Biochemist: Which surface of the target does the binder cover? The target is a DUF6262 family protein from Actinomycetes, possibly just one domain of it.

Target sequence: MAEAAQQRRLGCVERVQAALEGLERGGGPVTVAGVAARAGVSRTFLYDDAQAPLLARLRDLASKQPATGRPALPDKQRITTKSHETVVRALRDANRKLNEENERLRNELAVALRQLRDLHRGIPAPRG

Starting binder, a 63-residue minibinder: SEEEAFVLAQQLSDLMFEYMKENPDKFSKKGIAEFDEAAKKAYLEGSLEGFLDLDPDDYRKAA

This is the structural model for those sequences.
């Protein structure tokens, strides 16, 4: 029955809430990967529409932590450590590149989803 | 710092996961789950190297 599935989902929700509370108290970085790992749930679970309030809280907490904010230009962190600077710069470059590609693909996905919504009326073939 | 790099790696893993979910023609649910498990392991171990080894291209559909 739907009750059993809902109880399993609520158990996962409780674990995510506990992970978020622990990260909020401890001031550690808040990411979907980290919360999912701590709660013992998949990231698929967290990205499900049914868990939208949890994901929203996760992202809100993440935005309040400077260390977990979006990567910025490195002018303020230019002189941190030699070896770690190299790794951080490589990660920031990869993160920026993938984020730009992801944004482009998300925009293309948004267009495709709009066309898919129109698909209820026909095939979304290109029409010039 | 190493802590900053680890956070950035987690954020990168989140972006890769989102990209994979938004491209079901390139990535099966199985491949996405395998990627997620590797990322979970890296997180629990505190392994920056584990995160840096994650590449969505290793989890593409064969067809």
């Amino acid at each position: 029955m739907a009750e059993a599935a809902q109880q399993r989902r609520l158990g996962c929700v409780e674990r995510v809430q506990a992970a978020l509370e622990g990260l909020e108290r401890g001031g550690g970085p808040v990411t979907v990967a980290g919360v999912a790992a701590r709660a013992g749930v998949s990231r698929t679970f967290l990205y499900d529409d049914a868990q939208a309030p949890l994901l929203a809280r996760l992202r809100d907490l993440a935005s309040k932590q400077p260390a977990t904010g979006r990567p910025a230009l490195p002018d303020k962190q230019r002189i941190t450590t030699k070896s770690h600077e190299t790794v951080v710069r490589a990660l920031r470059d990869a993160n920026r590149k993938l984020n730009e590609e992801n944004e482009r693909l998300r925009n293309e996905l948004a267009v495709a989803l709009r066309q898919l919504r129109d698909l209820h009326r026909g095939i979304p073939a290109p029409r010039g | 710092s190493e802590e900053e790099a680890f956070v950035l790696a987690q954020q990168l893993s989140d972006l890769m996961f989102e990209y994979m979910k938004e491209n079901p023609d390139k990535f099966s649910k199985k491949g996405i789950a395998e990627f997620d498990e590797a990322a979970k392991k890296a997180y629990l171990e505190g392994s920056l190297e584990g995160f840096l080894d994650l590449d969505p291209d290793d989890y593409r559909k064969a067809a």

Structural biologist: The binder's first two helices cover a largely helical patch running from target Pro29 to Tyr47, plus Arg59. The binder also reaches a later stretch of the target, from His84 to Leu98. Every structure and binding outcome here is computed, not measured.

Biochemist: Each variant is built on the best design so far, the reference, and compared with it. Substitutions are always in the binder. Does p.Val7Glu improve predicted binding?

Structural biologist: No, it is predicted to bind worse. Val7, in the first helix, rests against target Pro29, and with glutamate no reliable binding arrangement emerges. A charged group probably suits the nonpolar proline ring poorly.

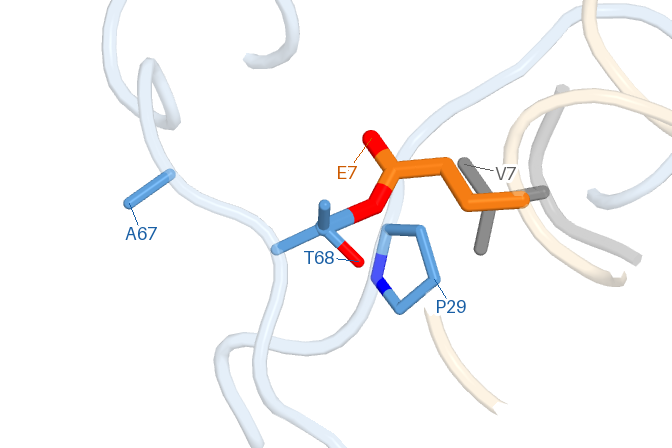
p.Val7Glu near target Pro29, Ala67 and Thr68, with the old side chain gray, the new one orange and target residues blue. In every panel, a dashed line is a polar contact in that particular model; only those that persist from model to model count as bonds in the text.

Biochemist: Does p.Leu8Val reduce the modelled affinity?

Structural biologist: No, it raises it, and this becomes the reference. Leu8 lies against target Leu91, whereas the shorter valine has no lasting partner. The binder shifts, and its Leu12 leaves target Ala94. These lost contacts don't explain the gain.

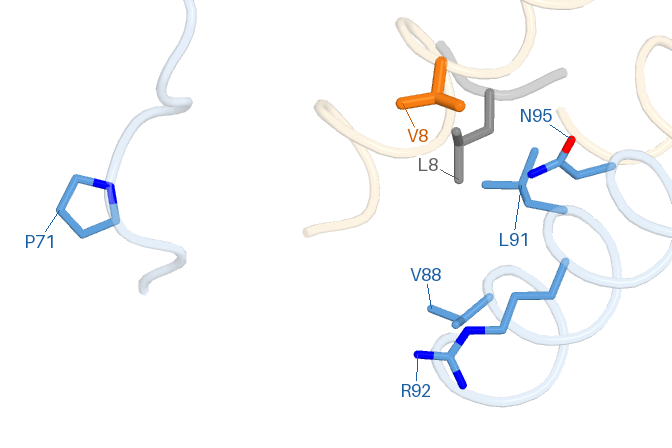
p.Leu8Val with target Val88, Leu91, Arg92 and Asn95.

Biochemist: Judge p.Tyr19Ile: does predicted binding drop?

Structural biologist: Yes, steeply. Tyr19, in the first helix, has no stable contact with the target, yet the variant cannot be placed with confidence. No lost interaction accounts for that.

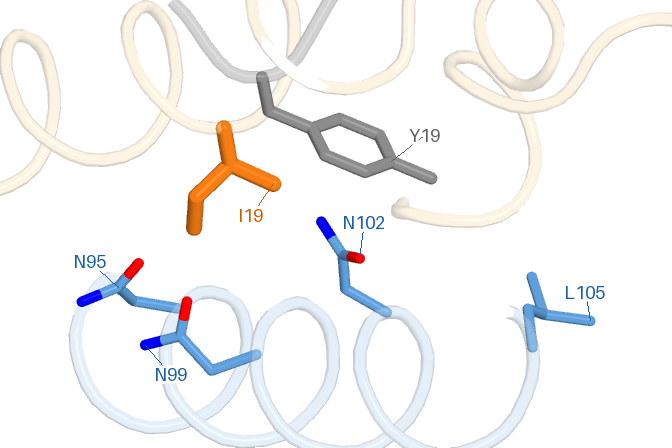
p.Tyr19Ile with target Asn95, Asn99, Asn102 and Leu105.

Biochemist: Up, down or flat after p.Ser1Ala, p.Glu18Asn and p.Leu44His together?

Structural biologist: Down, in the prediction. Position 1 stays off the target. Asn18 keeps Glu18's hydrogen bond and packing with target Tyr47, but loses the salt bridge to Arg59. His44, in the second helix, touches target Ala37 as leucine does and adds a hydrogen bond to its backbone. The binder shifts, bringing its Leu12 onto target Leu91 and Ala94. The missing salt bridge is a plausible cost, though it isn't isolated.

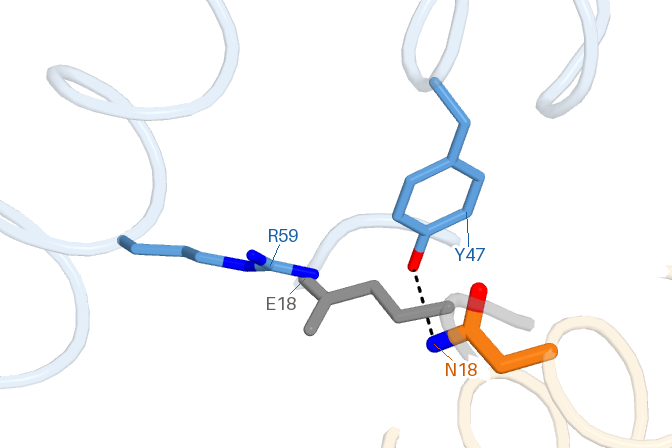
p.Glu18Asn with target Tyr47 and Arg59.

Biochemist: Is the variant with p.Phe35Tyr and p.Leu48Phe predicted to bind more strongly?

Structural biologist: No, it appears weaker. Either ring at position 35 only grazes target Arg43. In the third helix, Phe48 reaches target Val87 where leucine has no regular partner, and the binder moves. The added contact leaves the decline unexplained.

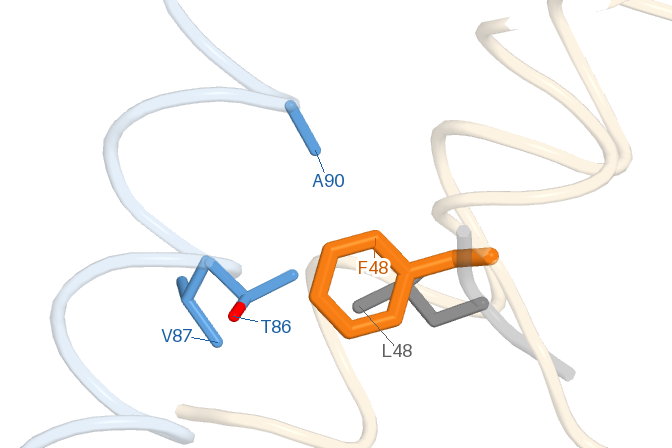
p.Leu48Phe with target Thr86, Val87 and Ala90.

Biochemist: Where does p.Ser13Glu land relative to the reference?

Structural biologist: Far below it in predicted binding. Ser13, in the first helix, hydrogen bonds with target Arg43, including through backbone. Glutamate might seem a natural partner for arginine, but it yields no dependable complex. Perhaps the longer side chain crowds a spot that fits serine.

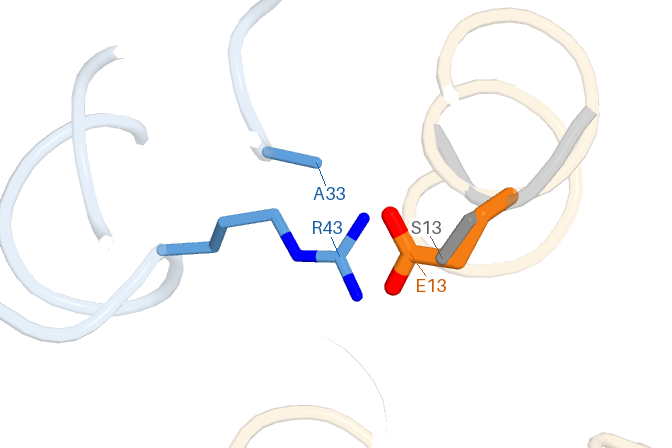
p.Ser13Glu laid onto the earlier design's pose, with target Ala33 and Arg43.

Biochemist: Does p.Asp55Asn make the modelled binding better?

Structural biologist: No, it stays about the same, so the reference stands. The binder shifts, but neither residue at this loop position holds on to the target, so the charge seems to matter little here.

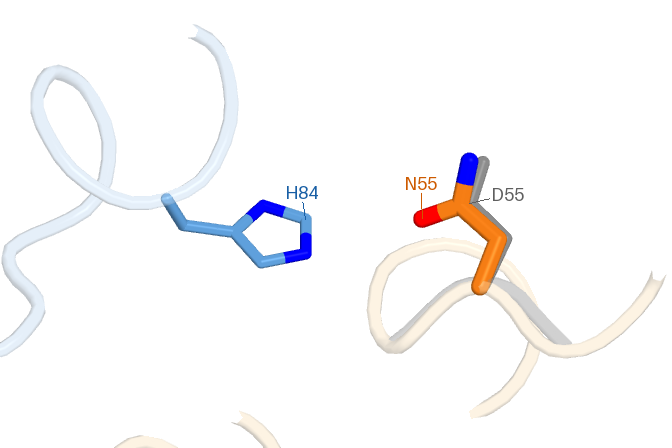
p.Asp55Asn near target His84, with the old binder laid onto the new pose.

Biochemist: Do p.Glu4Asn and p.Asp36Ser reduce the expected affinity?

Structural biologist: Yes, greatly, and the binder's placement becomes uncertain. In the reference, Glu4 merely brushes target Gly69 and Arg70. Asp36, in the second helix, lies against target Arg43, forms a salt bridge with it and hydrogen bonds to its backbone. Short, neutral serine cannot do all that, making it the likelier cause, although the two changes come together.

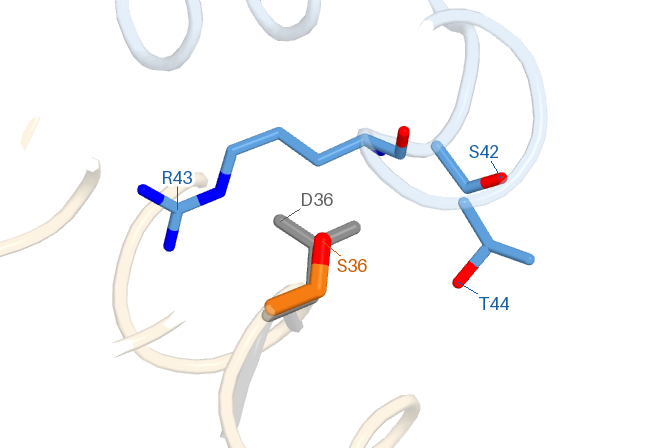
p.Asp36Ser laid onto the earlier design's pose, with target Ser42, Arg43 and Thr44.

Biochemist: Take p.Met16Glu, p.Tyr19Ile and p.Asp55Asn together: does computed binding drop?

Structural biologist: No, it climbs, and all three enter the reference. None of the old residues holds a steady contact. Now Glu16 sits against target Val88 and forms a salt bridge with Arg92, Ile19 meets His84, and Asn55 skims Arg92. As the binder moves, its Val8, Leu12 and Leu48 meet target Asn95, Leu91 and Asn99, respectively.

The new salt bridge may help, but Glu16 is not tried alone. Individually, p.Tyr19Ile is very harmful in the predictions and p.Asp55Asn neutral, so a substitution's effect can depend on its company.

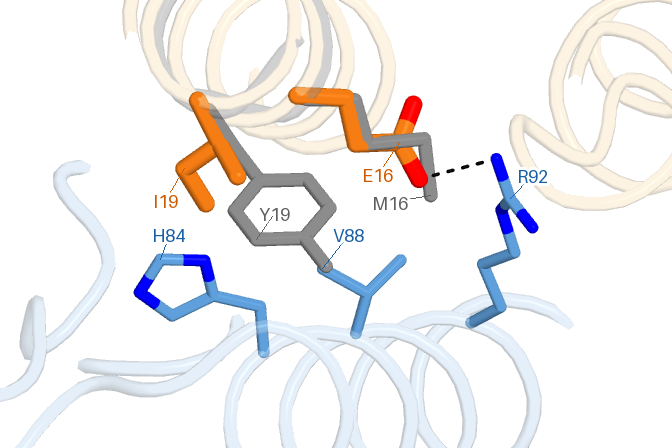
p.Met16Glu and p.Tyr19Ile with target His84, Val88 and Arg92, the old binder laid onto the new pose.

Biochemist: Up, down or flat with p.Asp14Pro, p.Glu18Trp and p.Asp57Asn?

Structural biologist: Sharply down in the prediction, with no trustworthy placement. Asp14 hydrogen bonds to the backbone of target Val32 and Ala33, touches Val32 and pairs with Arg43. Proline gives up that chemistry and tends to break helices. Tryptophan cannot replace Glu18's salt bridge to target Arg59. Any benefit from moving loop residue 57 to a neutral amide, near the negative target Glu85, is hidden, and the blame cannot be divided.

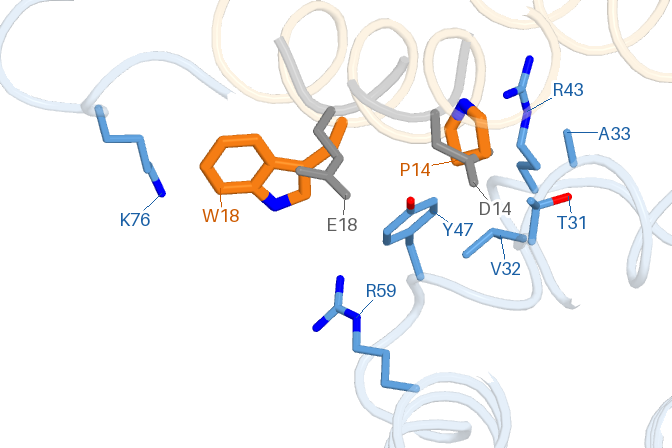
p.Asp14Pro and p.Glu18Trp laid onto the earlier design's pose, with target Val32, Ala33, Arg43, Tyr47 and Arg59.

Biochemist: Is p.Leu54Ile predicted to bind more strongly?

Structural biologist: No, it appears comparable and isn't kept. Loop residue Leu54 makes a backbone hydrogen bond with target Arg92. With isoleucine the binder shifts, that bond disappears and binder Val8 leaves target Asn95. Neither contact seems essential.

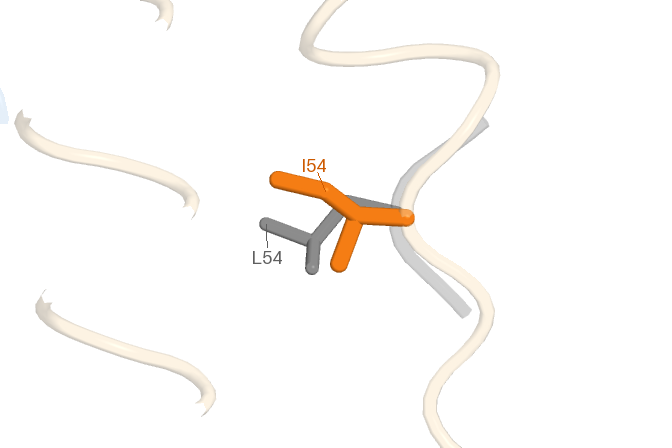
p.Leu54Ile, with the old binder laid onto the new pose and no target residue close enough to draw.

Biochemist: Where does the combination of p.Phe17Tyr, p.Phe35Tyr and p.Asp57Glu land?

Structural biologist: Far below the reference in modelled binding, with no clear way of docking. Phe17, in the first helix, nestles against target Arg43, Thr44 and Tyr47, where an added hydroxyl may not fit. Phe35 only grazes target Arg43, and Glu57 retains the negative charge that sits near target Glu85. Position 17 is a reasonable suspect, but p.Phe35Tyr also appears in an earlier weaker variant.

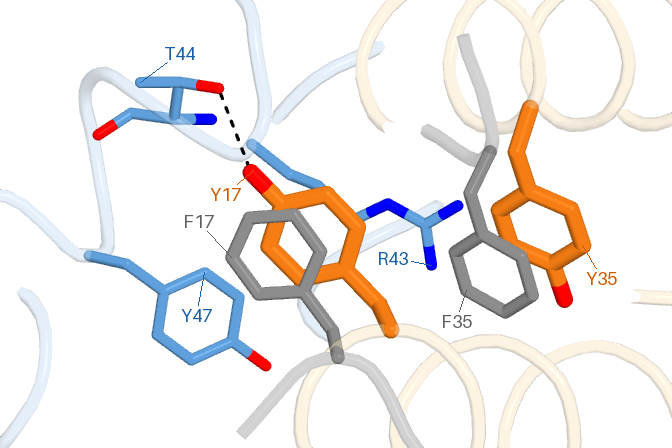
p.Phe17Tyr and p.Phe35Tyr with target Arg43, Thr44 and Tyr47.

Biochemist: Does p.Asp36Gln improve predicted binding?

Structural biologist: No, it is expected to bind far worse, and no convincing complex forms. This time position 36 changes alone. Glutamine can hydrogen bond, but it is longer than aspartate and, like serine, uncharged. Both results suggest that target Arg43 needs a carboxylate here.

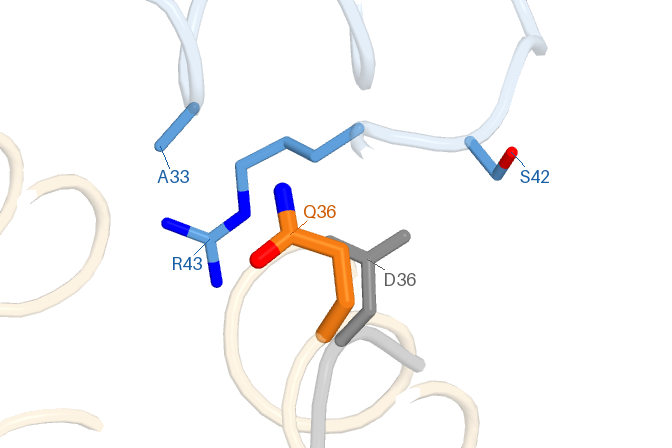
p.Asp36Gln laid onto the earlier design's pose, with target Ala33, Ser42 and Arg43.

Biochemist: Does p.Lys21Leu reduce the computed affinity?

Structural biologist: No, it raises it, and Leu21 joins the reference. Both side chains lie against target Tyr47 from the first helix. Leucine probably offers the aromatic ring a better nonpolar surface, without a charge to accommodate. The binder shifts, and its Val8 loses target Asn95.

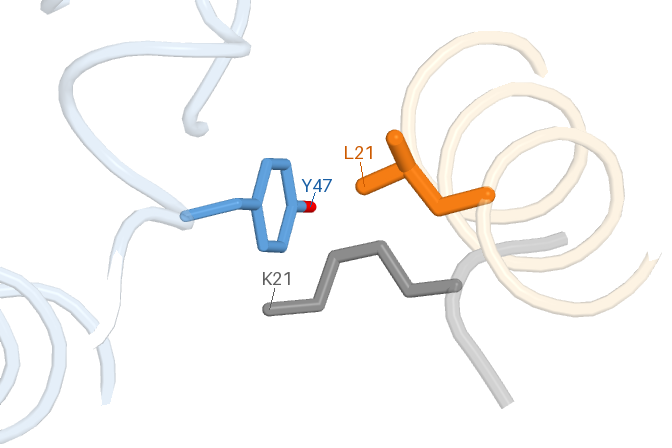
p.Lys21Leu with target Tyr47.

Biochemist: Judge p.Glu22Asp: does predicted binding drop?

Structural biologist: No, it holds steady, and the reference stays. The binder moves, but neither acid at this first-helix position engages the target consistently, so shortening it probably changes little.

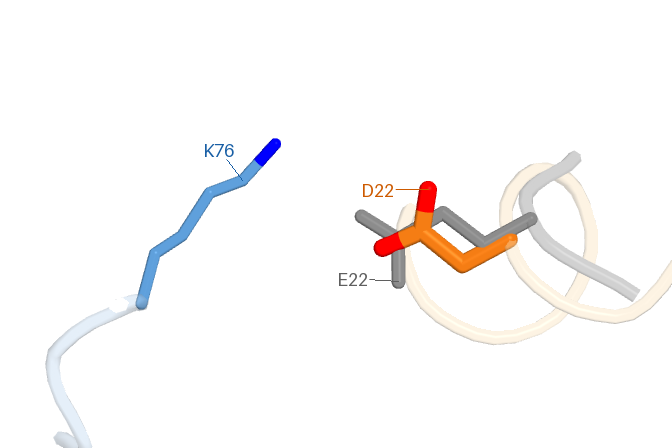
p.Glu22Asp with target Lys76.

Biochemist: Up, down or flat after p.Tyr43Asp?

Structural biologist: Far down, by prediction. Binder Tyr43, in the second helix, covers target Gly34, Ala37 and Arg38 and hydrogen bonds to that arginine. Aspartate keeps only Ala37. The binder shifts and its Lys40 loses Ala37, while its Gln10 and Leu12 gain target Ala33 and Asn95. The broad ring seems to supply coverage that a small acid cannot, even beside an arginine.

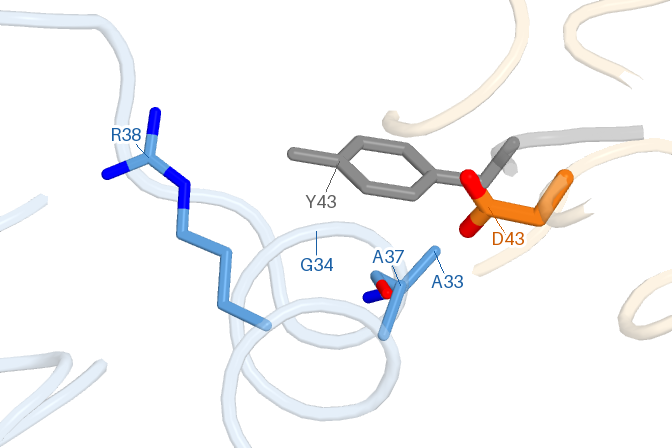
p.Tyr43Asp with target Ala33, Gly34, Ala37 and Arg38.

Biochemist: Is the variant with p.Phe51Glu and p.Asp53Leu predicted to bind more strongly?

Structural biologist: No, it appears much weaker, and its position on the target is unresolved. Both sites are in the third helix, where Phe51 has no firm target contact and Asp53 just brushes target Arg96. Such marginal contacts explain little, though swapping nonpolar and charged residues could disturb the binder's own fold.

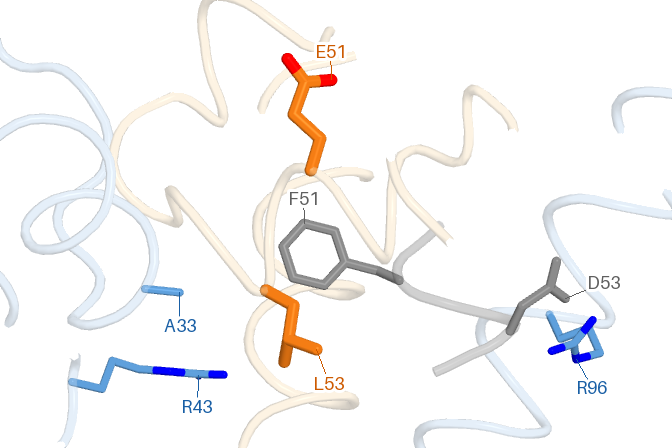
p.Phe51Glu and p.Asp53Leu laid onto the earlier design's pose, with target Ala33, Arg43 and Arg96.

Biochemist: Where do p.Glu4Thr and p.Lys30Glu together land?

Structural biologist: Above the reference in predicted binding, so both are kept. Position 4, in the first helix, and position 30, in the second, have no sustained target contact before or after. The binder shifts, but the contacts offer no explanation, and neither substitution can be credited alone.

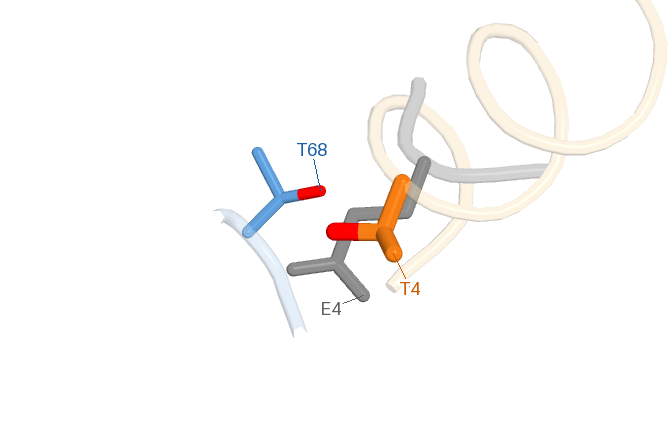
p.Glu4Thr with target Thr68.

Biochemist: Which design is best overall?

Structural biologist: That last variant, carrying p.Glu4Thr, p.Leu8Val, p.Met16Glu, p.Tyr19Ile, p.Lys21Leu, p.Lys30Glu and p.Asp55Asn. It is predicted to bind far better than the start, with a confidently modelled interface.

Final sequence: SEETAFVVAQQLSDLEFEIMLENPDKFSKEGIAEFDEAAKKAYLEGSLEGFLDLNPDDYRKAA

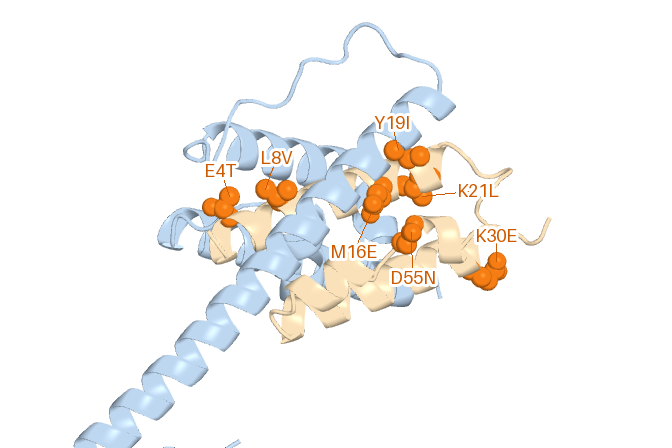
The whole final complex, with the target pale blue, the binder pale orange and side chains that differ from the start as orange spheres.

Biochemist: So what does this target want from a binder?

Structural biologist: The predictions favor a binder that surrounds target Arg43 with a small Ser13, a Phe17 ring and the carboxylates of Asp14 and Asp36. Target Tyr47 is served by Phe17, nonpolar Leu21 and Glu18, whose charge also pairs with target Arg59. Binder Tyr43 supplies a broad ring over target Gly34, Ala37 and Arg38, with Lys40 and Leu44 also against Ala37. Nonpolar Val7 meets target Pro29, and polar Gln10 hydrogen bonds to target Thr31.

Contacts with the target's later stretch come and go. Binder Leu15 rests on target Val88 in the final model, but even the Glu16 salt bridge does not persist.

The predictions argue against glutamate at binder positions 7 and 13, losing the charge at 36, and trading the ring at 43 for a small acid. Changes at 14, 17 and 18 also look risky, though they are seen only in combinations. Residues with little or no target contact can move the prediction either way, so they cannot be assumed free to change.